The binder covers a patch of a Nitrososphaerota plasmid stabilization system protein made up of a strand near the N-terminus, the end of a helix with its following loop, and a neighbouring stretch of sheet. The binder is a 63-residue minibinder with two helices and a short C-terminal strand. All structures and binding outcomes here are computed predictions, with no measured affinities behind them.

Target sequence: MDVVGDKRDFNPVYEGLSDGPIKNVVKEIIKALKDDSIVGEHIRRNQIPQYYIQRHNIQILYRVALPQQWRLIYTFHTFNEGEKPKALLLELMNHDKYNKRFGYFKKASS

Starting binder: MRRLSDEELDRLQMRAAREFKRIIRRILRRMVRRGEITEEQAEELETDAVIAFMLAFGMYDDL

Here is the predicted structure of the unmutated complex.
């Protein structure tokens, strides 16, 4: 499938990574998606943060665990019959940002 | 005038996508009322149209 990256939450983070295990795994994921291989874990619809729904108008989300507790968040969309699906890489983030995005805070605010 | 910040550009792009979504929803709701498509088909077409708009509007880069 064709693979695209979000200009806010994926591209700058990915391009800013130095060569290393995180960037190498992301490169492997991009190659796998281009080969029509789905990777990572499907996130249940009721667990999708509203940020992604409102920003990307999506209802399907995948999460890939990366080295050093980083996460890649992506989706894919199938258009009309006979067209290739597109994989949309939505966010690449470290552990702390992932917890904030998904609401996995300690109970400091409760 | 200085160039727009990444935050300002993002807000403008998101506003454009939301306005497009409102327009396409109005068109699709009319088609459902006229019996031309089902509600399920309208939801699929809306999703397709909005994602296609965001792709064409440059909110993503090819990798």
């Amino acid at each position: 499938m064709d693979v695209v990256g979000d200009k806010r939450d994926f591209n700058p983070v990915y391009e800013g990574l130095s060569d290393g295990p995180i960037k190498n795994v992301v490169k492997e994921i991009i190659k796998a998606l281009k080969d029509d291989s789905i990777v990572g874990e499907h996130i249940r619809r009721n667990q999708i943060p509203q940020y992604y729904i409102q920003r990307h108008n999506i209802q399907i989300l995948y999460r890939v665990a990366l080295p050093q507790q980083w996460r890649l968040i992506y989706t894919f969309h199938t258009f009309n019959e006979g067209e290739k699906p597109k994989a949309l890489l939505l966010e690449l983030m470290n552990h702390d940002k992932y917890n904030k995005r998904f609401g996995y805070f300690k109970k400091a605010s409760s | 005038m200085r160039r727009l910040s990444d935050e300002e550009l993002d807000r403008l792009q998101m506003r454009a996508a939301r306005e497009f979504k409102r327009i396409i929803r109005r068109i699709l709701r009319r088609m459902v009322r006229r019996g031309e498509i089902t509600e399920e088909q309208a939801e699929e077409l809306e999703t397709d149209a909005v994602i296609a708009f965001m792709l064409a509007f440059g909110m993503y880069d090819d990798l």

In the starting model, the binder's first helix faces target R8, R55 and N57, and its second lies across target H56, N57, H77 and F79. Its tail pairs with the target backbone from V3 to K7. Each round is compared with the baseline, the best design so far, which is initially this one.

Round 1 tries E7D/Y60W, and the binder ends up binding far worse in the prediction. In the baseline, binder E7 forms a salt bridge with target R8, while Y60 sits among target V4, G5, D6, H56 and L88 and hydrogen-bonds to H56. The variant cannot be placed reliably, so its contacts are unknown, but tryptophan may be too bulky for that space.

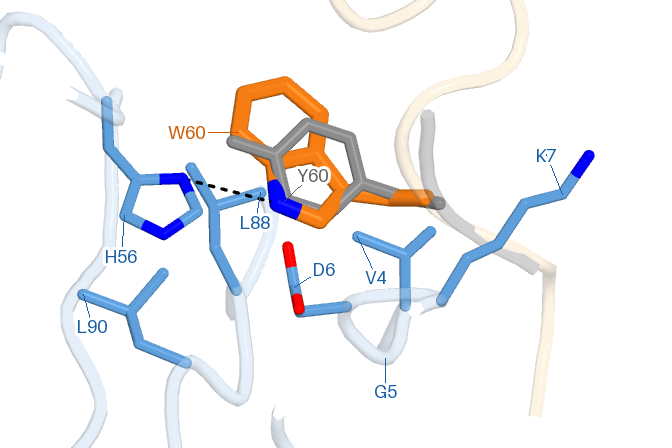
Y60W near target V4, H56 and L88, with the old side chain gray, the new one orange and target residues blue. Here and below, any dashes link polar atoms that lie close in one sampled model; the text goes by what most predictions agree on, which may be fewer bonds.

What D10E/M59S produces in round 2 is much weaker predicted binding, with no dependable pose. Binder D10, on the first helix, normally pairs with target R8 and R55, and M59, in the loop before the strand, bonds backbone to backbone with target K7. Glutamate keeps the charge but may carry it too far out.

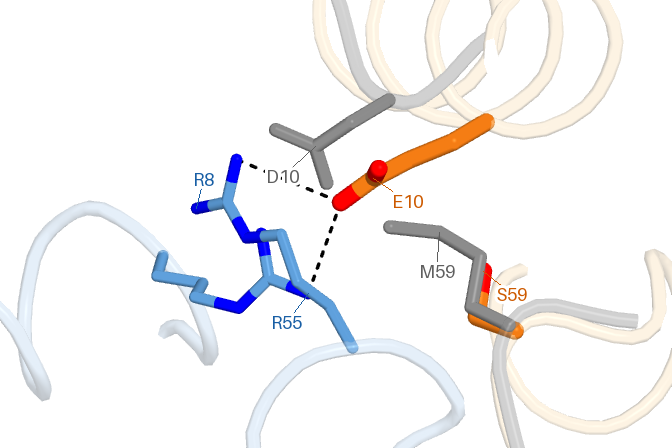
D10E/M59S with target R8 and R55.

Round 3 brings E7D/M59S, and the computed verdict is destabilizing for binding. The shorter binder D7 loses the salt bridge to target R8, while S59 keeps the backbone bond to target K7. Since the complex holds together here, Y60W and D10E are the likelier culprits in the earlier rounds.

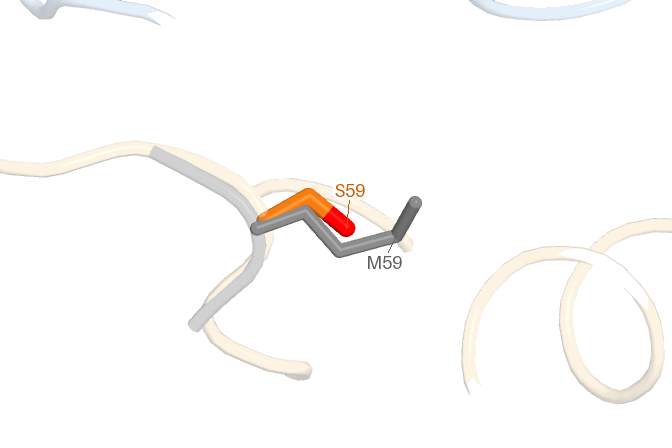
M59S, with no target residue near enough to be drawn.

With M14S/Y60I in round 4, the binder is predicted to bind far worse. Binder M14, on the first helix, lies against target R55, and serine has little to offer in its place. Isoleucine lacks both the ring and the hydroxyl that Y60 presents to target H56. No trustworthy pose emerges to separate these effects.

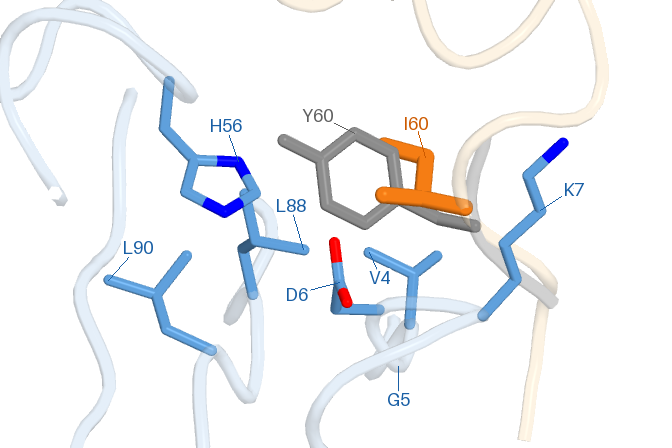
Y60I among target V4, G5, D6, H56 and L88.

In round 5, M59D/D61A produces much weaker modelled binding and no settled placement. Binder D61, in the strand, bonds to the backbone of target G5, forms a salt bridge with K7 and hydrogen-bonds to N11. Alanine could keep only the backbone bond, and the new binder D59 may also be uncomfortable near target D6.

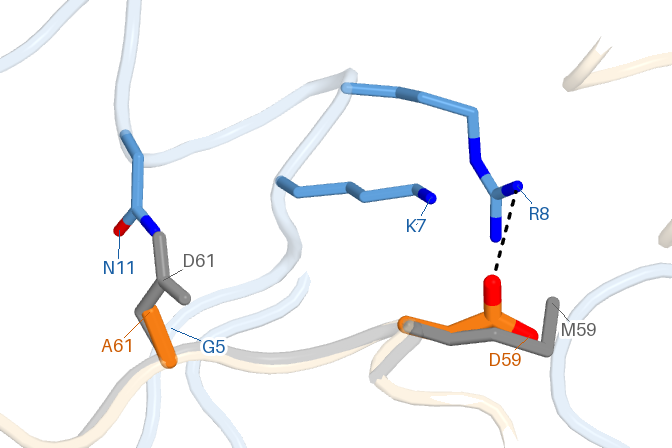
M59D/D61A beside target G5, K7, R8 and N11.

The predicted verdict on round 6, L55D/L63Q, is strongly destabilizing. Binder L55, on the second helix, rests on target V4, F79 and K86, and the terminal L63 nestles among target V3, V4, G5, F10, I30 and L89. Putting polar groups into these largely nonpolar spots plausibly explains why the model finds no convincing complex.

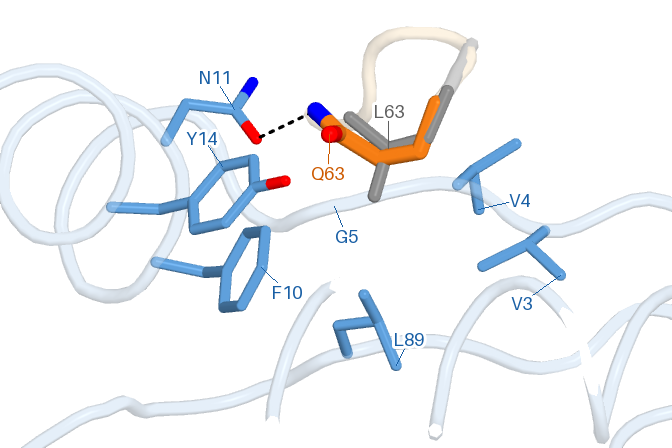
L63Q near target V3, F10 and L89.

As for D10E/K21Y in round 7, the binder ends up far worse in predicted binding, without a reliable pose. Binder K21, on the first helix, donates a hydrogen bond to target N57, which a rigid tyrosine may not reproduce. D10E again accompanies a loss of the pose, adding to the suspicion that target R8 and R55 favor the shorter acid.

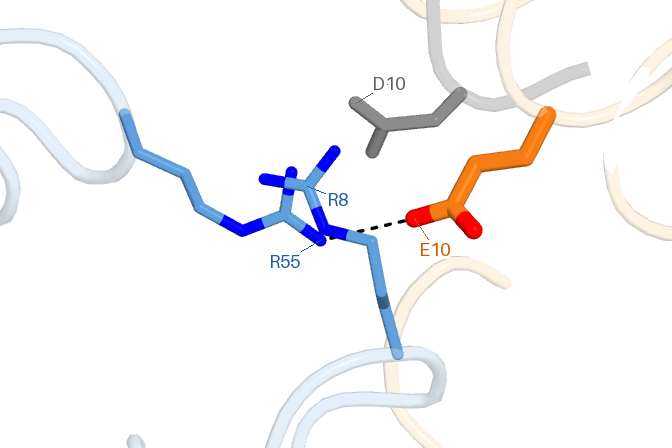
D10E beside target R8 and R55.

Round 8, E46R/I51E, yields much weaker computed binding. Both positions are on the binder's second helix, where E46 only grazes target N57 but I51 lies on target H77 and F79. The variant's placement is uncertain, though pressing a carboxylate against those rings seems the more likely cost.

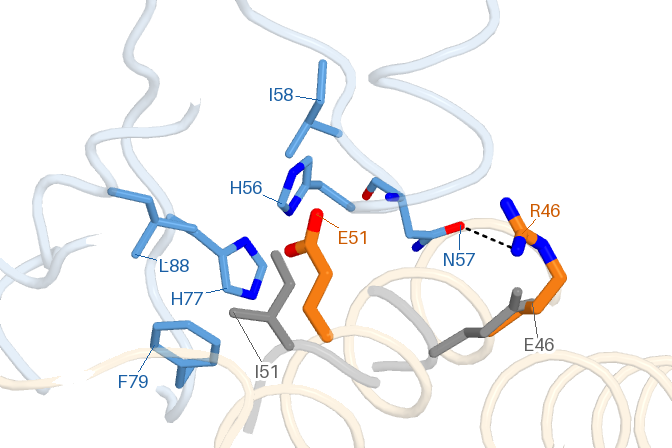
E46R/I51E near target N57, H77 and F79.

For Y60Q/L63Y in round 9, the prediction is strongly destabilizing, with no credible bound arrangement. Glutamine withdraws the binder's ring from between target V4, H56 and L88. Tyrosine brings a larger side chain with a polar tip to the spot that leucine fills beside target F10, I30 and L89.

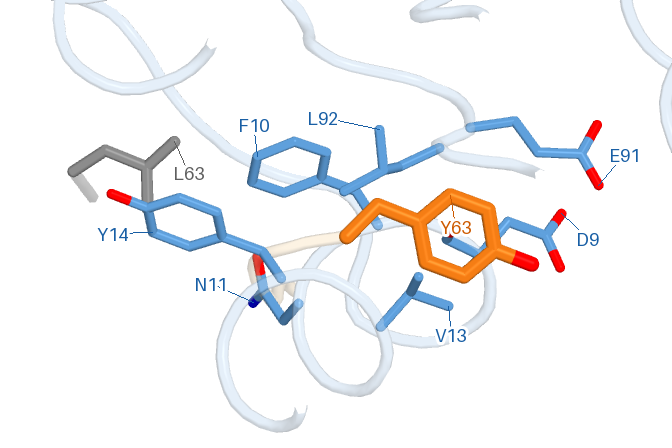
L63Y, with the variant laid onto the earlier design's pose, near target F10, N11 and Y14.

Given E46Y/L55W in round 10, the binder is expected to bind far worse, and its position is unresolved. Binder E46 has little contact to lose at target N57. Tryptophan keeps binder position 55 hydrophobic but may not fit where leucine meets target V4, F79 and K86.

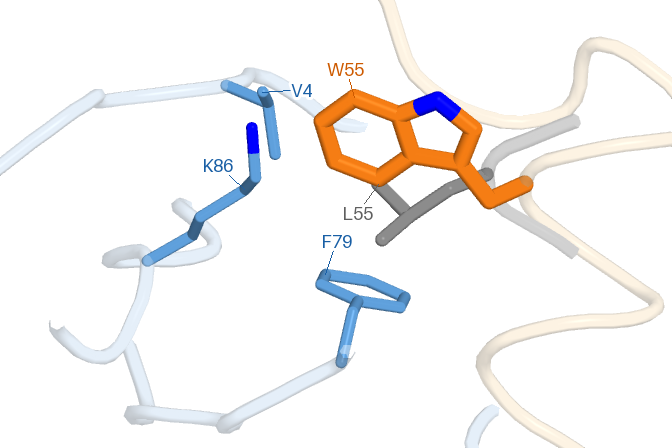
L55W against target V4, F79 and K86.

What M54Q/D61E produces in round 11 is tighter predicted binding. Binder M54, on the second helix, simply leans on target H56, whereas Q54 keeps that contact and adds hydrogen bonds to the H56 backbone and to target N57. Binder E61 still engages target G5, K7 and N11, but gives up the K7 salt bridge and approaches the like-charged target E15. Binder L55 also leaves target V4. The amide's new bonds are the more apparent gain, although neither substitution is tested alone. Both enter the baseline.

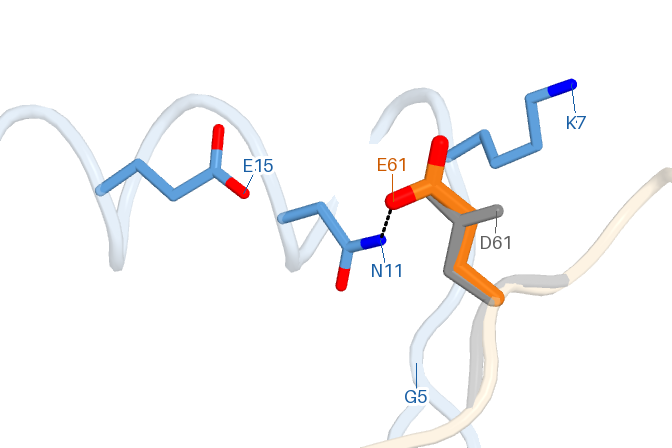
D61E with target G5, K7, N11 and E15.

Round 12 brings Y60F/L63F, which is computed to destabilize binding. Binder F60 keeps the tyrosine's packing and also reaches target L90, but has no hydroxyl to bond with target H56. Binder F63 holds its backbone bonds while shifting from target V4, I30 and L89 toward N11 and Y14, suggesting that the ring does not fit the leucine's recess.

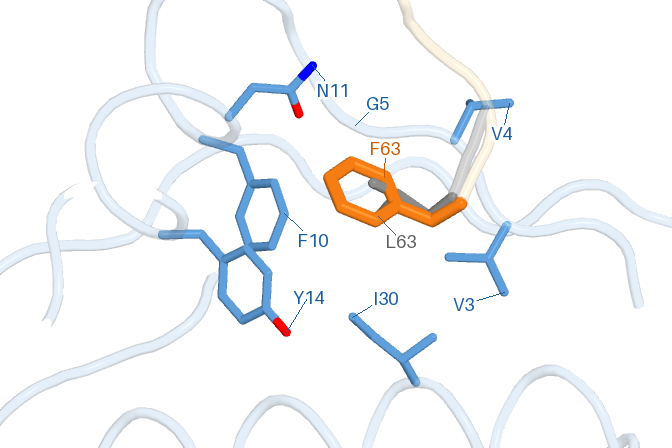
L63F near target F10, N11, Y14 and I30.

With M59E/E61Q in round 13, the binder comes out far worse in modelled binding. Binder E59 gains a salt bridge to target R8 but sits near the negative target D6. Binder Q61 removes the like-charge pairing with target E15 and stops packing against K7. Elsewhere, binder D10 loses target R55 and Q54 loses target H56, so the new bridge apparently does not repay the disruption.

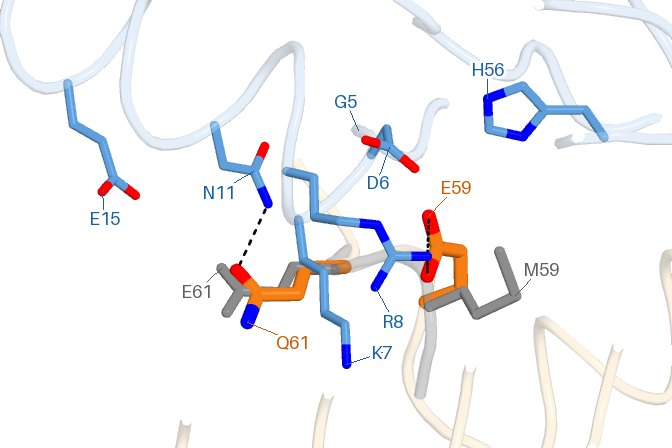
M59E/E61Q near target D6, K7, R8 and E15.

The product of round 14, M14S/L63R, is weaker predicted binding. Binder S14 only brushes target R55, where methionine made firm contact. Binder R63 forms a salt bridge with target E15 but abandons I30 and L89, again leaving the nonpolar recess. Binder Q54 also loses its hydrogen bonds to target H56 and N57, bonding to the R55 backbone instead.

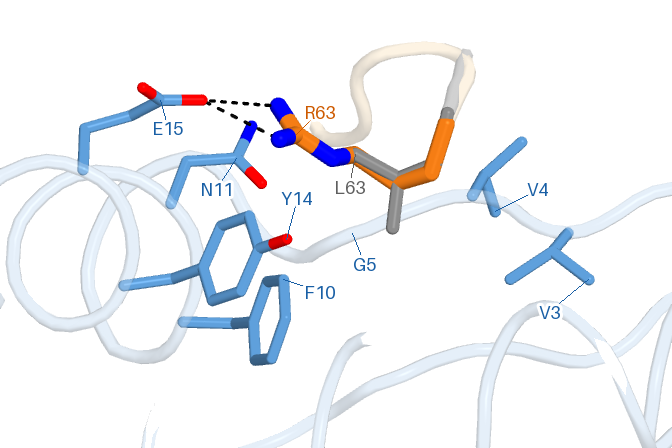
L63R near target F10, Y14 and E15.

In round 15, K21H/E61Y is predicted to be destabilizing. Binder H21 touches target N57 without the lysine's hydrogen bond, and Y61 likewise trades a hydrogen bond to target N11 for packing. These target amides seem to prefer polar partners, though the binder also loses its D10 bridge to target R55 and its Q54 contacts with target H56.

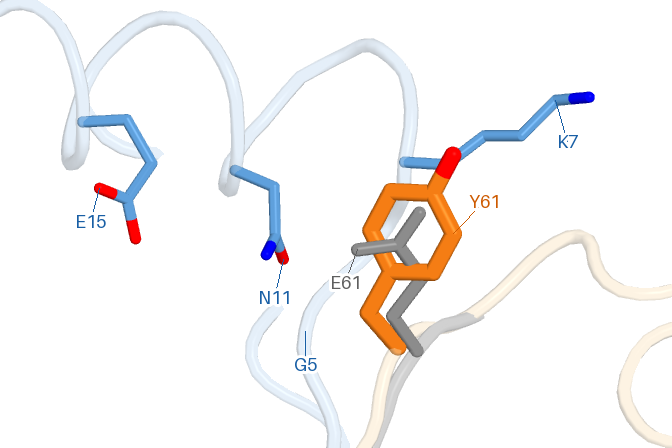
E61Y with target G5, K7, N11 and E15.

As for M14Y/L55E in round 16, predicted binding ends up far worse. Binder Y14 lies on target R55 much as methionine does. Binder E55 still touches target F79 and forms a salt bridge with K86, but binder D48 and A52 come away from F79. A charge beside that ring probably unsettles the second helix.

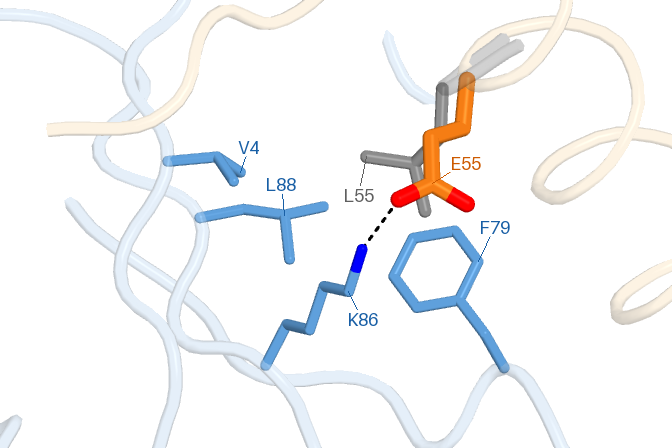
L55E near target V4, F79, K86 and L88.

Round 17, Q54K/E61D, produces much weaker computed binding. Binder K54 barely reaches target R55 and H56, and the glutamine's hydrogen bonds are gone. Binder D61 restores the starting residue and keeps its contacts with target G5, K7 and N11, though without the original salt bridge. The lysine is the likelier cause, perhaps because it brings positive charge near target R55.

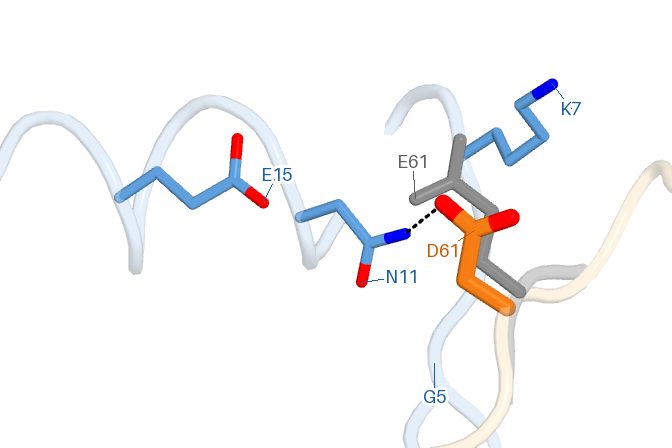
E61D with target G5, K7, N11 and E15.

The computed verdict on Q13R/D48S in round 18 is stabilizing for binding. On the binder's first helix, Q13 has no lasting target contact, and R13 comes near the like-charged target K7. On the second, S48 keeps the aspartate's hydrogen bond to target H77 but no longer touches F79. Binder D10 now packs against target R8 and M59 against R55, while Q54 moves from target H56 to the R55 backbone. Removing a charge beside F79 may help, but the contacts do not clearly explain the gain. Both substitutions join the baseline.

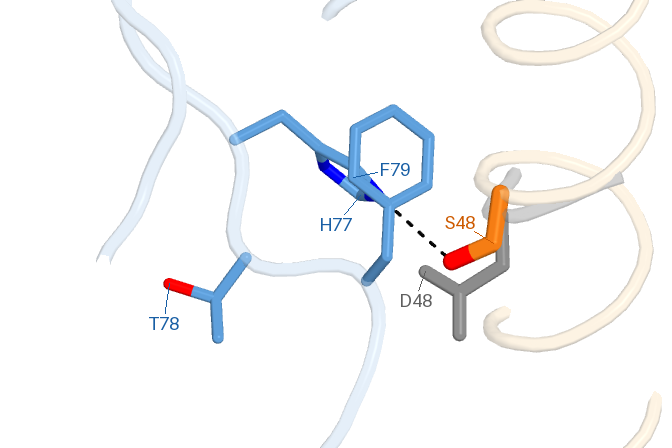
D48S beside target H77, T78 and F79.

With Y60F/D62S in round 19, the binder is predicted to bind far worse. Binder position 62, in the strand, only skims target V3 and V4 before and after. Binder F60 again adds target L90 and loses the hydrogen bond to H56, while Q54 loses target N57 and M59 leaves target R55. The repeated decline suggests that the tyrosine hydroxyl matters, although Y60F is never tested alone.

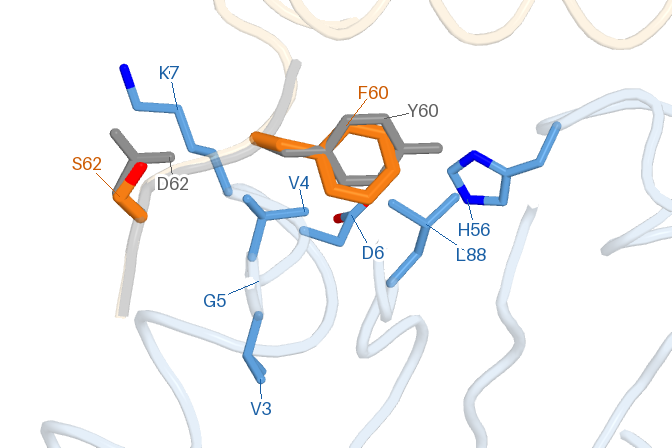
Y60F/D62S near target V3, V4, H56 and L88.

The best design overall is the round 18 baseline, carrying Q13R/D48S/M54Q/D61E. It has a confidently modelled interface and is predicted to bind far better than the starting binder.

Final binder: MRRLSDEELDRLRMRAAREFKRIIRRILRRMVRRGEITEEQAEELETSAVIAFQLAFGMYEDL

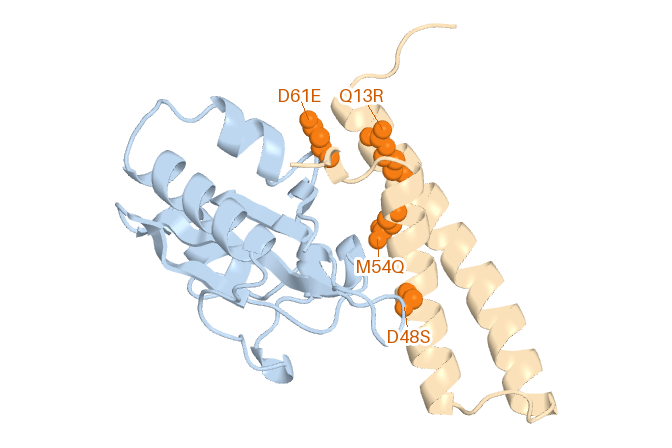
The whole final complex, with the target pale blue, the binder pale orange and side chains that differ from the start as orange spheres.

Because substitutions come in pairs, preferences at single positions remain inferences. The predictions favor a binder tail that pairs with the backbone of target V3, G5 and K7. In that tail they favor tyrosine at 60, to pack by target V4 and L88 and hydrogen-bond to H56, an acid at 61 that reaches target N11, and leucine at 63 beside target F10 and L89. Methionine remains the preferred residue at binder position 59.

On the binder's second helix, they favor I51 and L55 as moderately sized hydrophobes over target F79, glutamine at 54 to bond with target N57 and the nearby backbone, and serine at 48 facing target H77. On the first helix, they favor D10 between target R8 and R55, M14 against R55, and K21 as a donor to target N57, with E7 retained and R13 accepted despite its nearness to target K7.

The predictions argue against acids over target F79, lysine at binder position 54, bulkier or polar replacements at 55 and 63, and loss of the tyrosine at 60. New salt bridges to target R8, E15 or K86 do not rescue designs that give up existing packing.